Substitutions in a nanobody against a Listeria cupin protein

The surface this nanobody covers is mostly beta strand, where leucine, valine, methionine and phenylalanine side chains lie among polar and charged ones. It belongs to a cupin domain-containing protein from Listeria monocytogenes.

Target: MLLKTMNNKLVRDNSHKWGEFLEVPVTERFIMRSIRIFDGGKSSIHRHETTELLTVESGTIICLKGFGEANLIEYILNEGDTIFIDAFEWHRIEYVKGEFKEENVSFAQIVELMFGDNKNGDYFIDRFKDAKPSKKWLSR

Starting binder: QLQLVESGGGLVQAGGSMRLSCAASGSIKYYLDGWHRQAPGKQRELVAAIYLDFTFYDDSVKGRFTISRDNTKNTVYLQMNSLKVEDTAVYYCARWKFGDQIILYWGQGTQVTVSS

Co-folded model of the target and the binder:
Amino acid sequence: MLLKTMNNKLVRDNSHKWGEFLEVPVTERFIMRSIRIFDGGKSSIHRHETTELLTVESGTIICLKGFGEANLIEYILNEGDTIFIDAFEWHRIEYVKGEFKEENVSFAQIVELMFGDNKNGDYFIDRFKDAKPSKKWLSR
Amino acid sequence: QLQLVESGGGLVQAGGSMRLSCAASGSIKYYLDGWHRQAPGKQRELVAAIYLDFTFYDDSVKGRFTISRDNTKNTVYLQMNSLKVEDTAVYYCARWKFGDQIILYWGQGTQVTVSS
Repeated sequence: MLLKTMNNKLVRDNSHKWGEFLEVPVTERFIMRSIRIFDGGKSSIHRHETTELLTVESGTIICLKGFGEANLIEYILNEGDTIFIDAFEWHRIEYVKGEFKEENVSFAQIVELMFGDNKNGDYFIDRFKDAKPSKKWLSR
Repeated sequence: QLQLVESGGGLVQAGGSMRLSCAASGSIKYYLDGWHRQAPGKQRELVAAIYLDFTFYDDSVKGRFTISRDNTKNTVYLQMNSLKVEDTAVYYCARWKFGDQIILYWGQGTQVTVSS
């Protein structure tokens, strides 16, 4: 068997002040993202039907998550840490400035694996989320 | 350069079991391994995936198939039990490498045929 390097269906999104990501739909029900969250960056609190695994490849972040909008729990994630986010669980990621010996302190590098059906898209705590479907924000 | 080599496919009767293996060459830190299948006239679909200690299964195989990994052998397995005729397909192992870019590697595939 010959090795193939493929970049099919890659979606680049760098329209956000908090960060950027590369997205690859493995299937219509399984999406991968490689995310950089910038210094000072915070995503919006959002939720969706898909479940997620977040792994920190370098740097440090805080993940806030929970089912109650007012009762999110804070999880500090360092390199190698992984957190699971349930279907419809509210969540947000935030960059944490820390001491890194090997990595640039200007961003954290994250992998995000999303699994399941996302027919209805993302929900945001802030009610300004009836934006056009193709331009839904990964809000801060 | 990473190579993926599948083995273990073949002919099996419905209700039987089979184990597929995918040997990978190379050393990488963070990756997603998966088994996909493609039946004649169908699109390739994910069957199972493993990332670190987390596993994911398509609903059609949940409870019958088990994905696992032996890191010392750099090998990913798919144990298929209670096989059905509709499980007949070419099975491909795949590995997604993460980092500053995303790279997908595919094996050549191995045929699994389930006879009634």

Nothing here is measured: every structure and outcome is a computed prediction. Residues are numbered sequentially along each chain, without an antibody numbering scheme. Each design alters the running best, which is initially the starting binder.

1. Binder Gln101, in CDR3, only grazes target Leu22. Would Gln101 to Gly outcompete the running best? Yes, it is predicted to, and the substitution is carried forward. Glycine also just brushes that leucine, and binder Gly99 loses a backbone hydrogen bond to target Ser34. The contacts do not explain the gain, but glycine's backbone freedom may suit the loop.

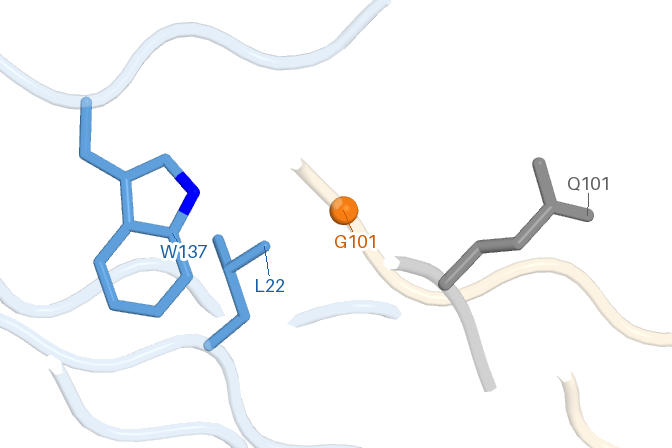
Gln101 to Gly, with the old side chain in gray, the new residue in orange, and target Leu22 and Trp137 in blue. Only one of the repeated predictions is pictured each time, with dashes for its possible hydrogen bonds; the discussion ignores those that don't recur across predictions.

2. Binder Gly99, in CDR3, lightly touches target Ser34, Arg36 and Gln109. Does Gly99 to Thr give the target a stronger partner? No, a weaker one is predicted. Threonine finds no lasting contact, and the binder shifts, breaking the hydrogen bonds and packing that link its His36 and Arg44 to target Thr5. A branched residue may distort the loop here.

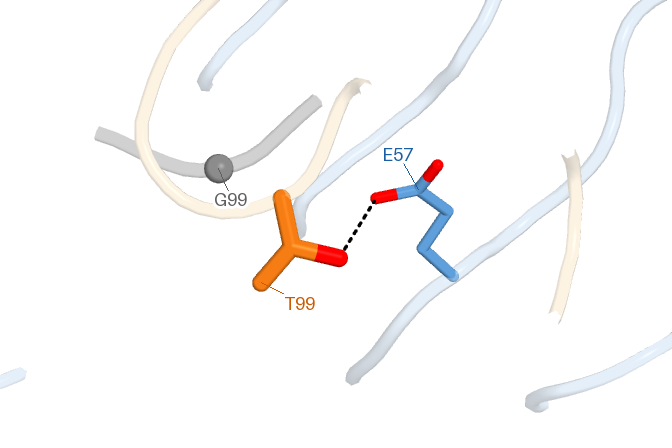
Gly99 to Thr, shown with target Glu57.

3. Binder Ile103, in CDR3, has no consistent target contact. If we introduce Ile103 to Trp, should we expect improvement? No, expect no meaningful change, so isoleucine stays. Tryptophan rests against target Leu2, and binder Trp106 meets target Met6, but the binder moves and loses the links to target Thr5. Gains and losses may cancel, which suggests that losing those links need not be decisive.

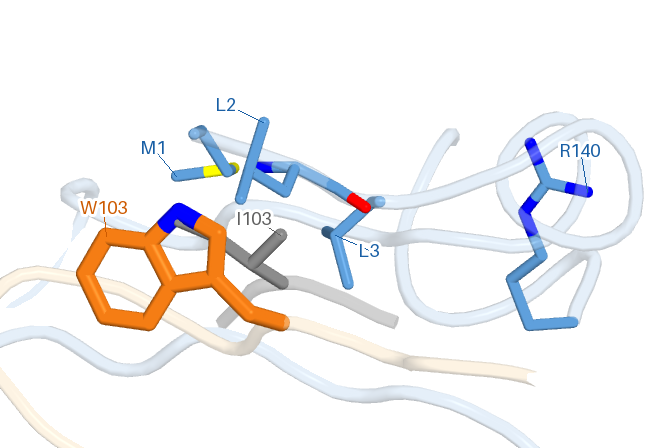
Ile103 to Trp, shown with target Met1, Leu2, Leu3 and Arg140.

4. Binder Tyr30, in CDR1, lies against target Glu57. Does Tyr30 to Leu help, hurt or make no difference? It hurts predicted binding. Leucine touches target Thr55 instead, binder Leu52 replaces binder Phe54 against target Thr82, and the binder's Glu45 and Leu46 lose their hold on target Leu3. The cost may come from this wider rearrangement as much as from the missing ring.

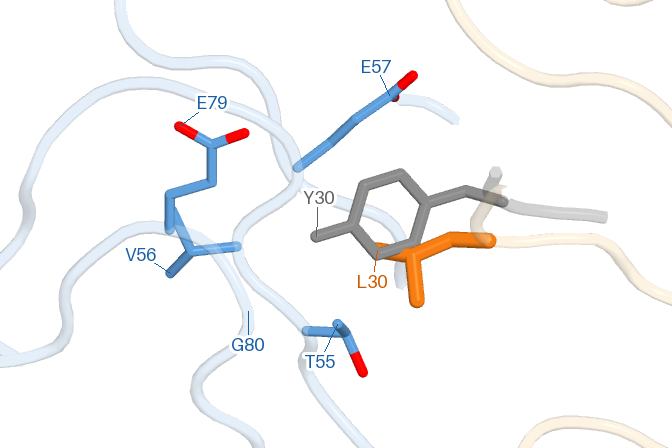
Tyr30 to Leu, shown with target Thr55, Glu57 and Glu79.

5. Binder Ile102, in CDR3, nestles among target Leu10, Leu22, Val24 and Ser34. Is binding preserved, improved or reduced after Ile102 to Phe? Predicted binding is reduced. The ring gives up target Leu10 and adds Met32 and Arg33, while the binder shifts and the links to target Thr5 break. Phenylalanine is probably too bulky to fit without displacing the binder.

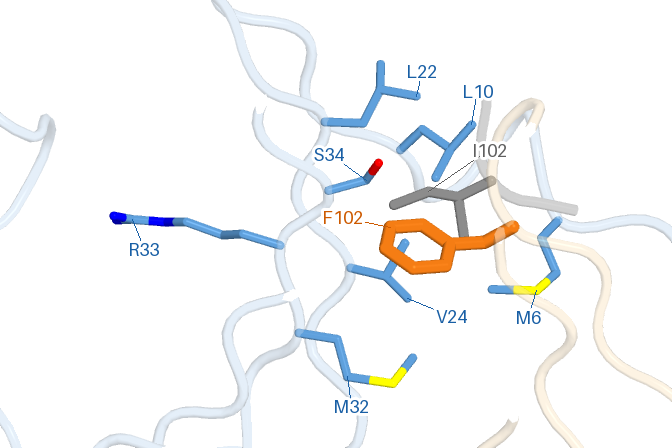
Ile102 to Phe, shown with target Leu10, Leu22, Val24, Met32, Arg33 and Ser34.

6. Binder Leu52, in CDR2, rests on target Thr55. Would Leu52 to Arg outcompete the running best? Yes, it is expected to, and this design becomes the running best. Arginine keeps that contact and adds a salt bridge to target Glu57. Its long hydrocarbon stem likely does leucine's job while its positive tip complements the acid.

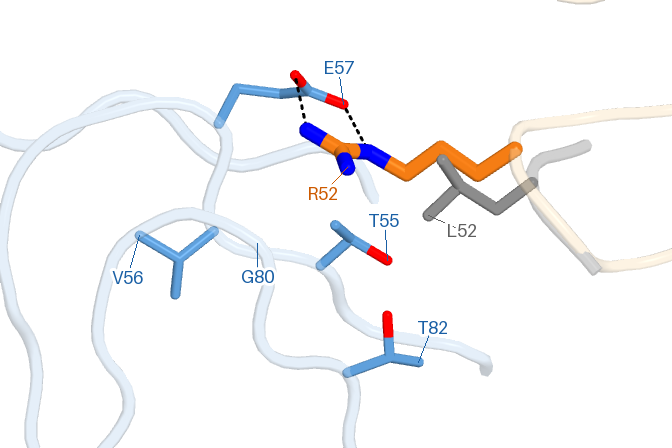
Leu52 to Arg, shown with target Thr55, Glu57 and Thr82.

7. Binder Phe56, in CDR2, sits against target Leu53, Leu113 and Phe115. Does Phe56 to Asn make a stronger partner? No, a weaker one, as modelled. Asparagine touches target Phe30 and Phe115 but neither leucine. The binder shifts, bringing its Leu104 onto target Leu3 and losing the links to target Thr5. A small polar amide probably covers this hydrophobic patch poorly.

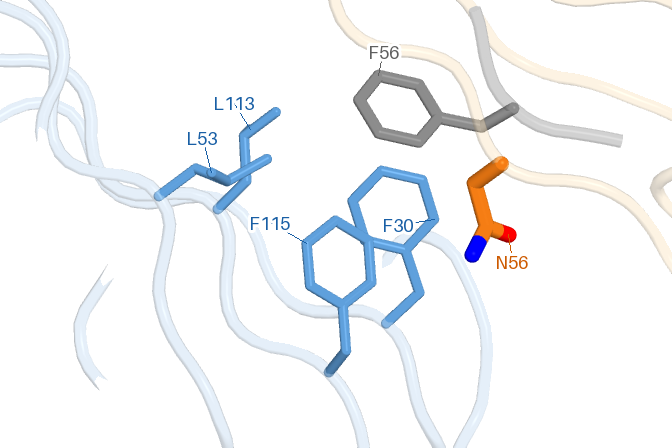
Phe56 to Asn, shown with target Phe30, Leu53, Leu113 and Phe115.

8. Binder Gly101 makes only glancing contact with target Leu22. Should we expect Gly101 to Pro to improve the binder? No, expect a large decline. Proline holds no contact, and the binder moves, losing the links to target Thr5 despite new contacts elsewhere with target Met1, Ser34 and Gly80. Proline restricts the backbone, and since glycine also outranks glutamine, this position seems to favor flexibility.

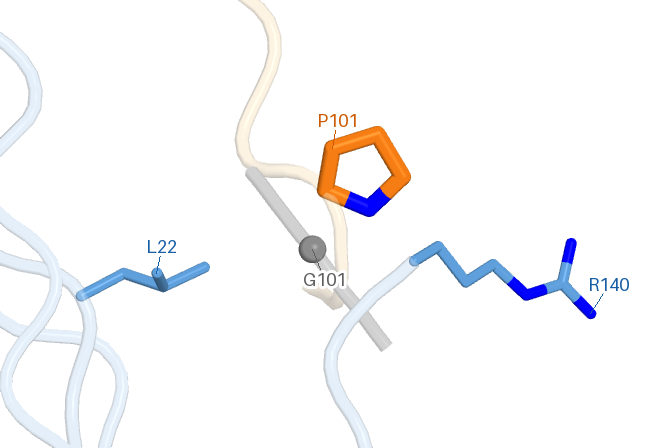
Gly101 to Pro, shown with target Leu22 and Arg140.

9. Binder Leu32, in CDR1, presses against target Phe30 and Met32. Is Leu32 to Phe helpful, harmful or neutral? It is predicted to be harmful. The ring keeps both contacts and reaches target Val26 and Leu113. The binder shifts, its Ile102 meets target Ser34, and the links to target Thr5 go. The extra bulk may prevent the rest of the interface from seating well.

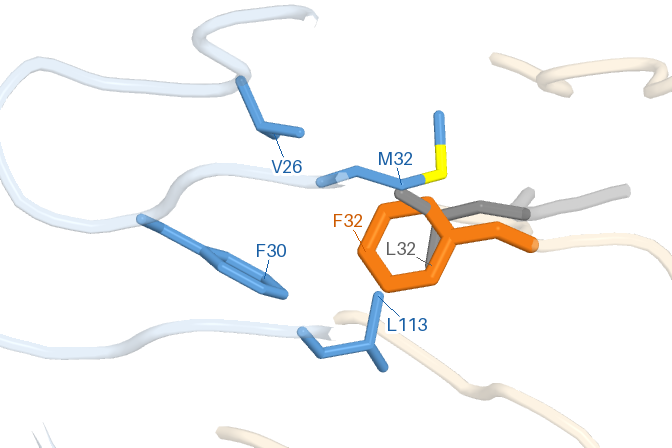
Leu32 to Phe, shown with target Val26, Phe30, Met32 and Leu113.

10. Binder Trp96, in CDR3, covers target Val24, Val26 and Met32. Does Trp96 to Arg preserve, improve or reduce binding? It greatly reduces computed binding. Of those partners arginine retains only Val26, and the displaced binder loses the links to target Thr5. Trading a broad ring for a charge likely sacrifices packing and puts a water-seeking group on a nonpolar surface.

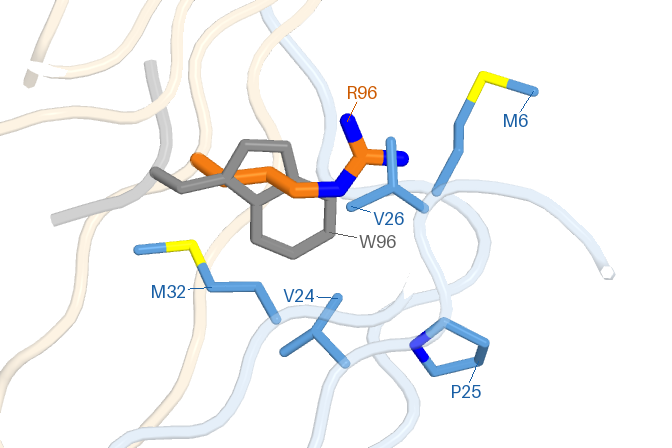
Trp96 to Arg, shown with target Val24, Val26 and Met32.

11. Binder Asp58, in CDR2, touches target Leu2 and hydrogen bonds to the backbone of target Leu3. Would Asp58 to Asn outcompete the running best? Plausibly not; they are predicted to be evenly matched, and aspartate stays. Asparagine makes no stable contact, while binder Ile102 gains one with target Ser34. The aspartate's hold on the target's N-terminus seems to be worth little.

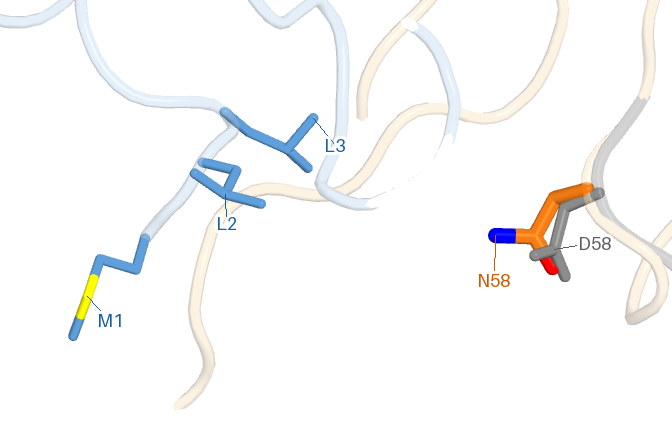
Asp58 to Asn, shown with target Met1, Leu2 and Leu3.

12. Binder Phe98, in CDR3, lies on target Met32 and Val111. Does Phe98 to Gln give the target a stronger partner? No, the prediction is a weaker one. Glutamine trades that packing for a hydrogen bond to target Ser34, and the links to target Thr5 vanish as the binder moves. The new bond apparently cannot repay the loss of the aromatic ring.

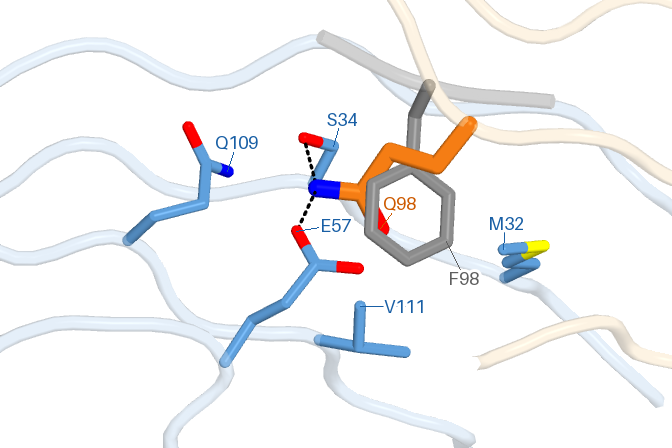
Phe98 to Gln, shown with target Met32, Ser34 and Val111.

13. In the running best, binder Ile102 contacts target Leu10, Leu22 and Val24. If we introduce Ile102 to Pro, should the binder improve? No, expect a decline. Proline reaches only target Leu22, and binder Trp96 loses target Val26. With phenylalanine also worse, the site appears to select for isoleucine's size and shape, and proline may additionally strain the loop.

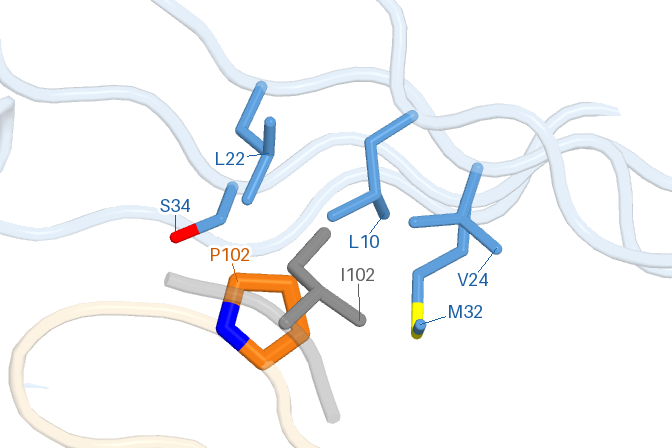
Ile102 to Pro, shown with target Leu10, Leu22 and Val24.

14. Binder Phe98 still rests on target Met32 and Val111. Does Phe98 to Tyr help, hurt or change nothing? It helps predicted binding and is carried forward. Tyrosine keeps both contacts, adds target Glu57 and Gln109, and hydrogen bonds to that glutamate. Binder Tyr30 leaves target Glu57, while binder Ile102 gains target Ser34. Unlike glutamine, tyrosine adds a polar bond while keeping the ring, which probably explains the difference.

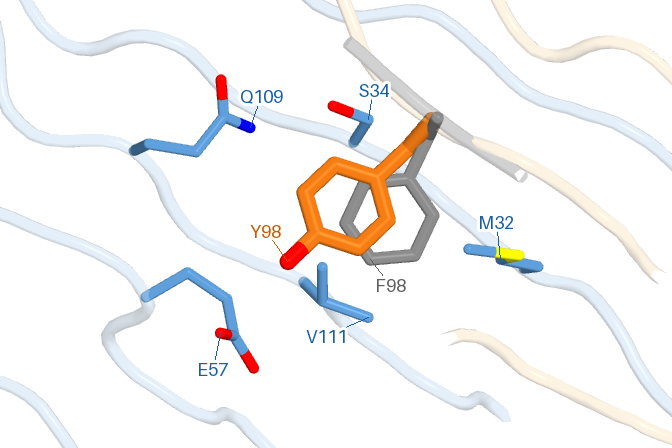
Phe98 to Tyr, shown with target Met32, Glu57, Gln109 and Val111.

15. Binder Leu32 sits against target Phe30 and Met32. Is binding preserved, improved or reduced after Leu32 to Val? It is predicted to fall sharply. This design cannot be placed reliably on the target, so its contacts are unknown. Valine may be too short where phenylalanine is too large, or its branching may disturb CDR1.

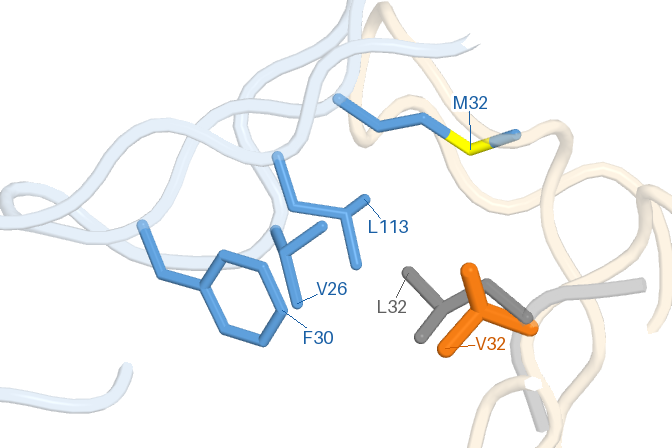
Leu32 to Val, laid onto the earlier design's pose, with target Val26, Phe30, Met32 and Leu113.

16. Binder Asp58 now only skims target Met1 and Leu3. Does Asp58 to Ser make a stronger partner? No, an equivalent one is predicted, and the running best stands. Serine has no persistent contact, though binder Leu46 gains target Val26 and binder Gln108 gains target Met1. Like the asparagine design, this suggests a position tolerant of small polar residues.

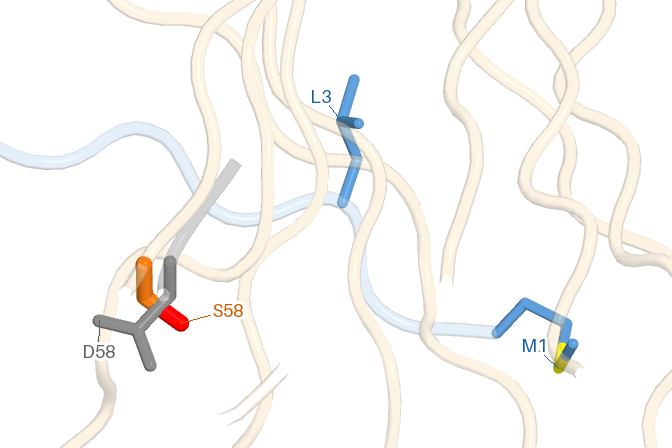
Asp58 to Ser, shown with target Met1 and Leu3.

17. Binder Ile28, in CDR1, makes no regular contact with the target. Should we expect Ile28 to Phe to improve the binder? No, expect a large decline. Phenylalanine makes none either, while binder Tyr30 regains target Glu57 and binder Tyr98 loses target Gln109. These small changes do not explain so large a drop; the ring may upset the loop's own packing.

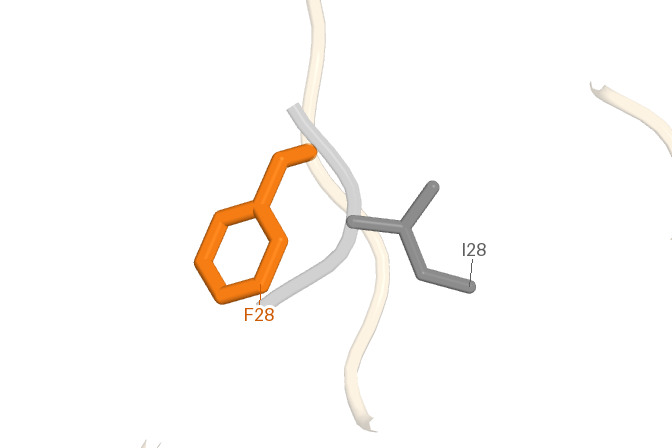
Ile28 to Phe, with no target residue near enough to draw.

The best design overall combines Gln101 to Gly, Leu52 to Arg and Phe98 to Tyr. It is predicted to be far better than the start, with moderate confidence in its modelled interface.

Final binder: QLQLVESGGGLVQAGGSMRLSCAASGSIKYYLDGWHRQAPGKQRELVAAIYRDFTFYDDSVKGRFTISRDNTKNTVYLQMNSLKVEDTAVYYCARWKYGDGIILYWGQGTQVTVSS

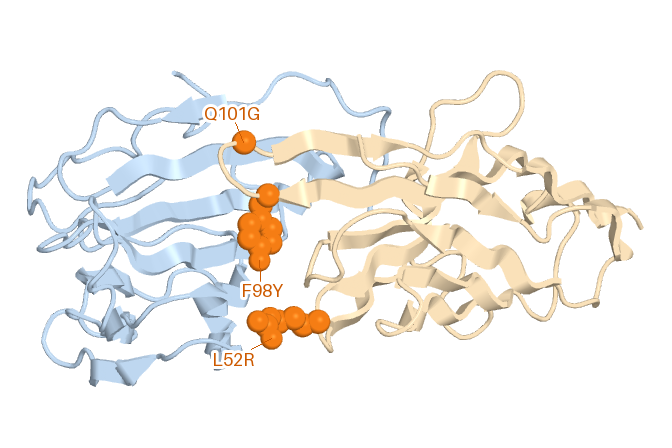
The final complex, with the target in pale blue, the binder in pale orange, and side chains that differ from the start as orange spheres.

The predictions favor a binder that covers the target's strands with closely fitted hydrophobic side chains. Binder Leu32 suits target Phe30 and Met32, and binder Ile102 suits target Leu10, Leu22 and Val24. Aromatic rings are preferred at binder Trp96, over target Val24, Val26 and Met32, and at binder Phe56, over target Leu53, Leu113 and Phe115. The binder's Tyr51 and Phe54 extend this cover, though neither is varied here.

Polar groups are favored where they preserve packing, as when binder Arg52 and Tyr98 engage target Glu57. Glycine is preferred at binder positions 99 and 101, while positions 58 and 103 tolerate the substitutions tried. The predictions argue against replacing the binder's interface rings with polar or charged chains, resizing Leu32 or Ile102, putting proline at 101 or 102, trading Tyr30 for leucine, or enlarging Ile28 to phenylalanine.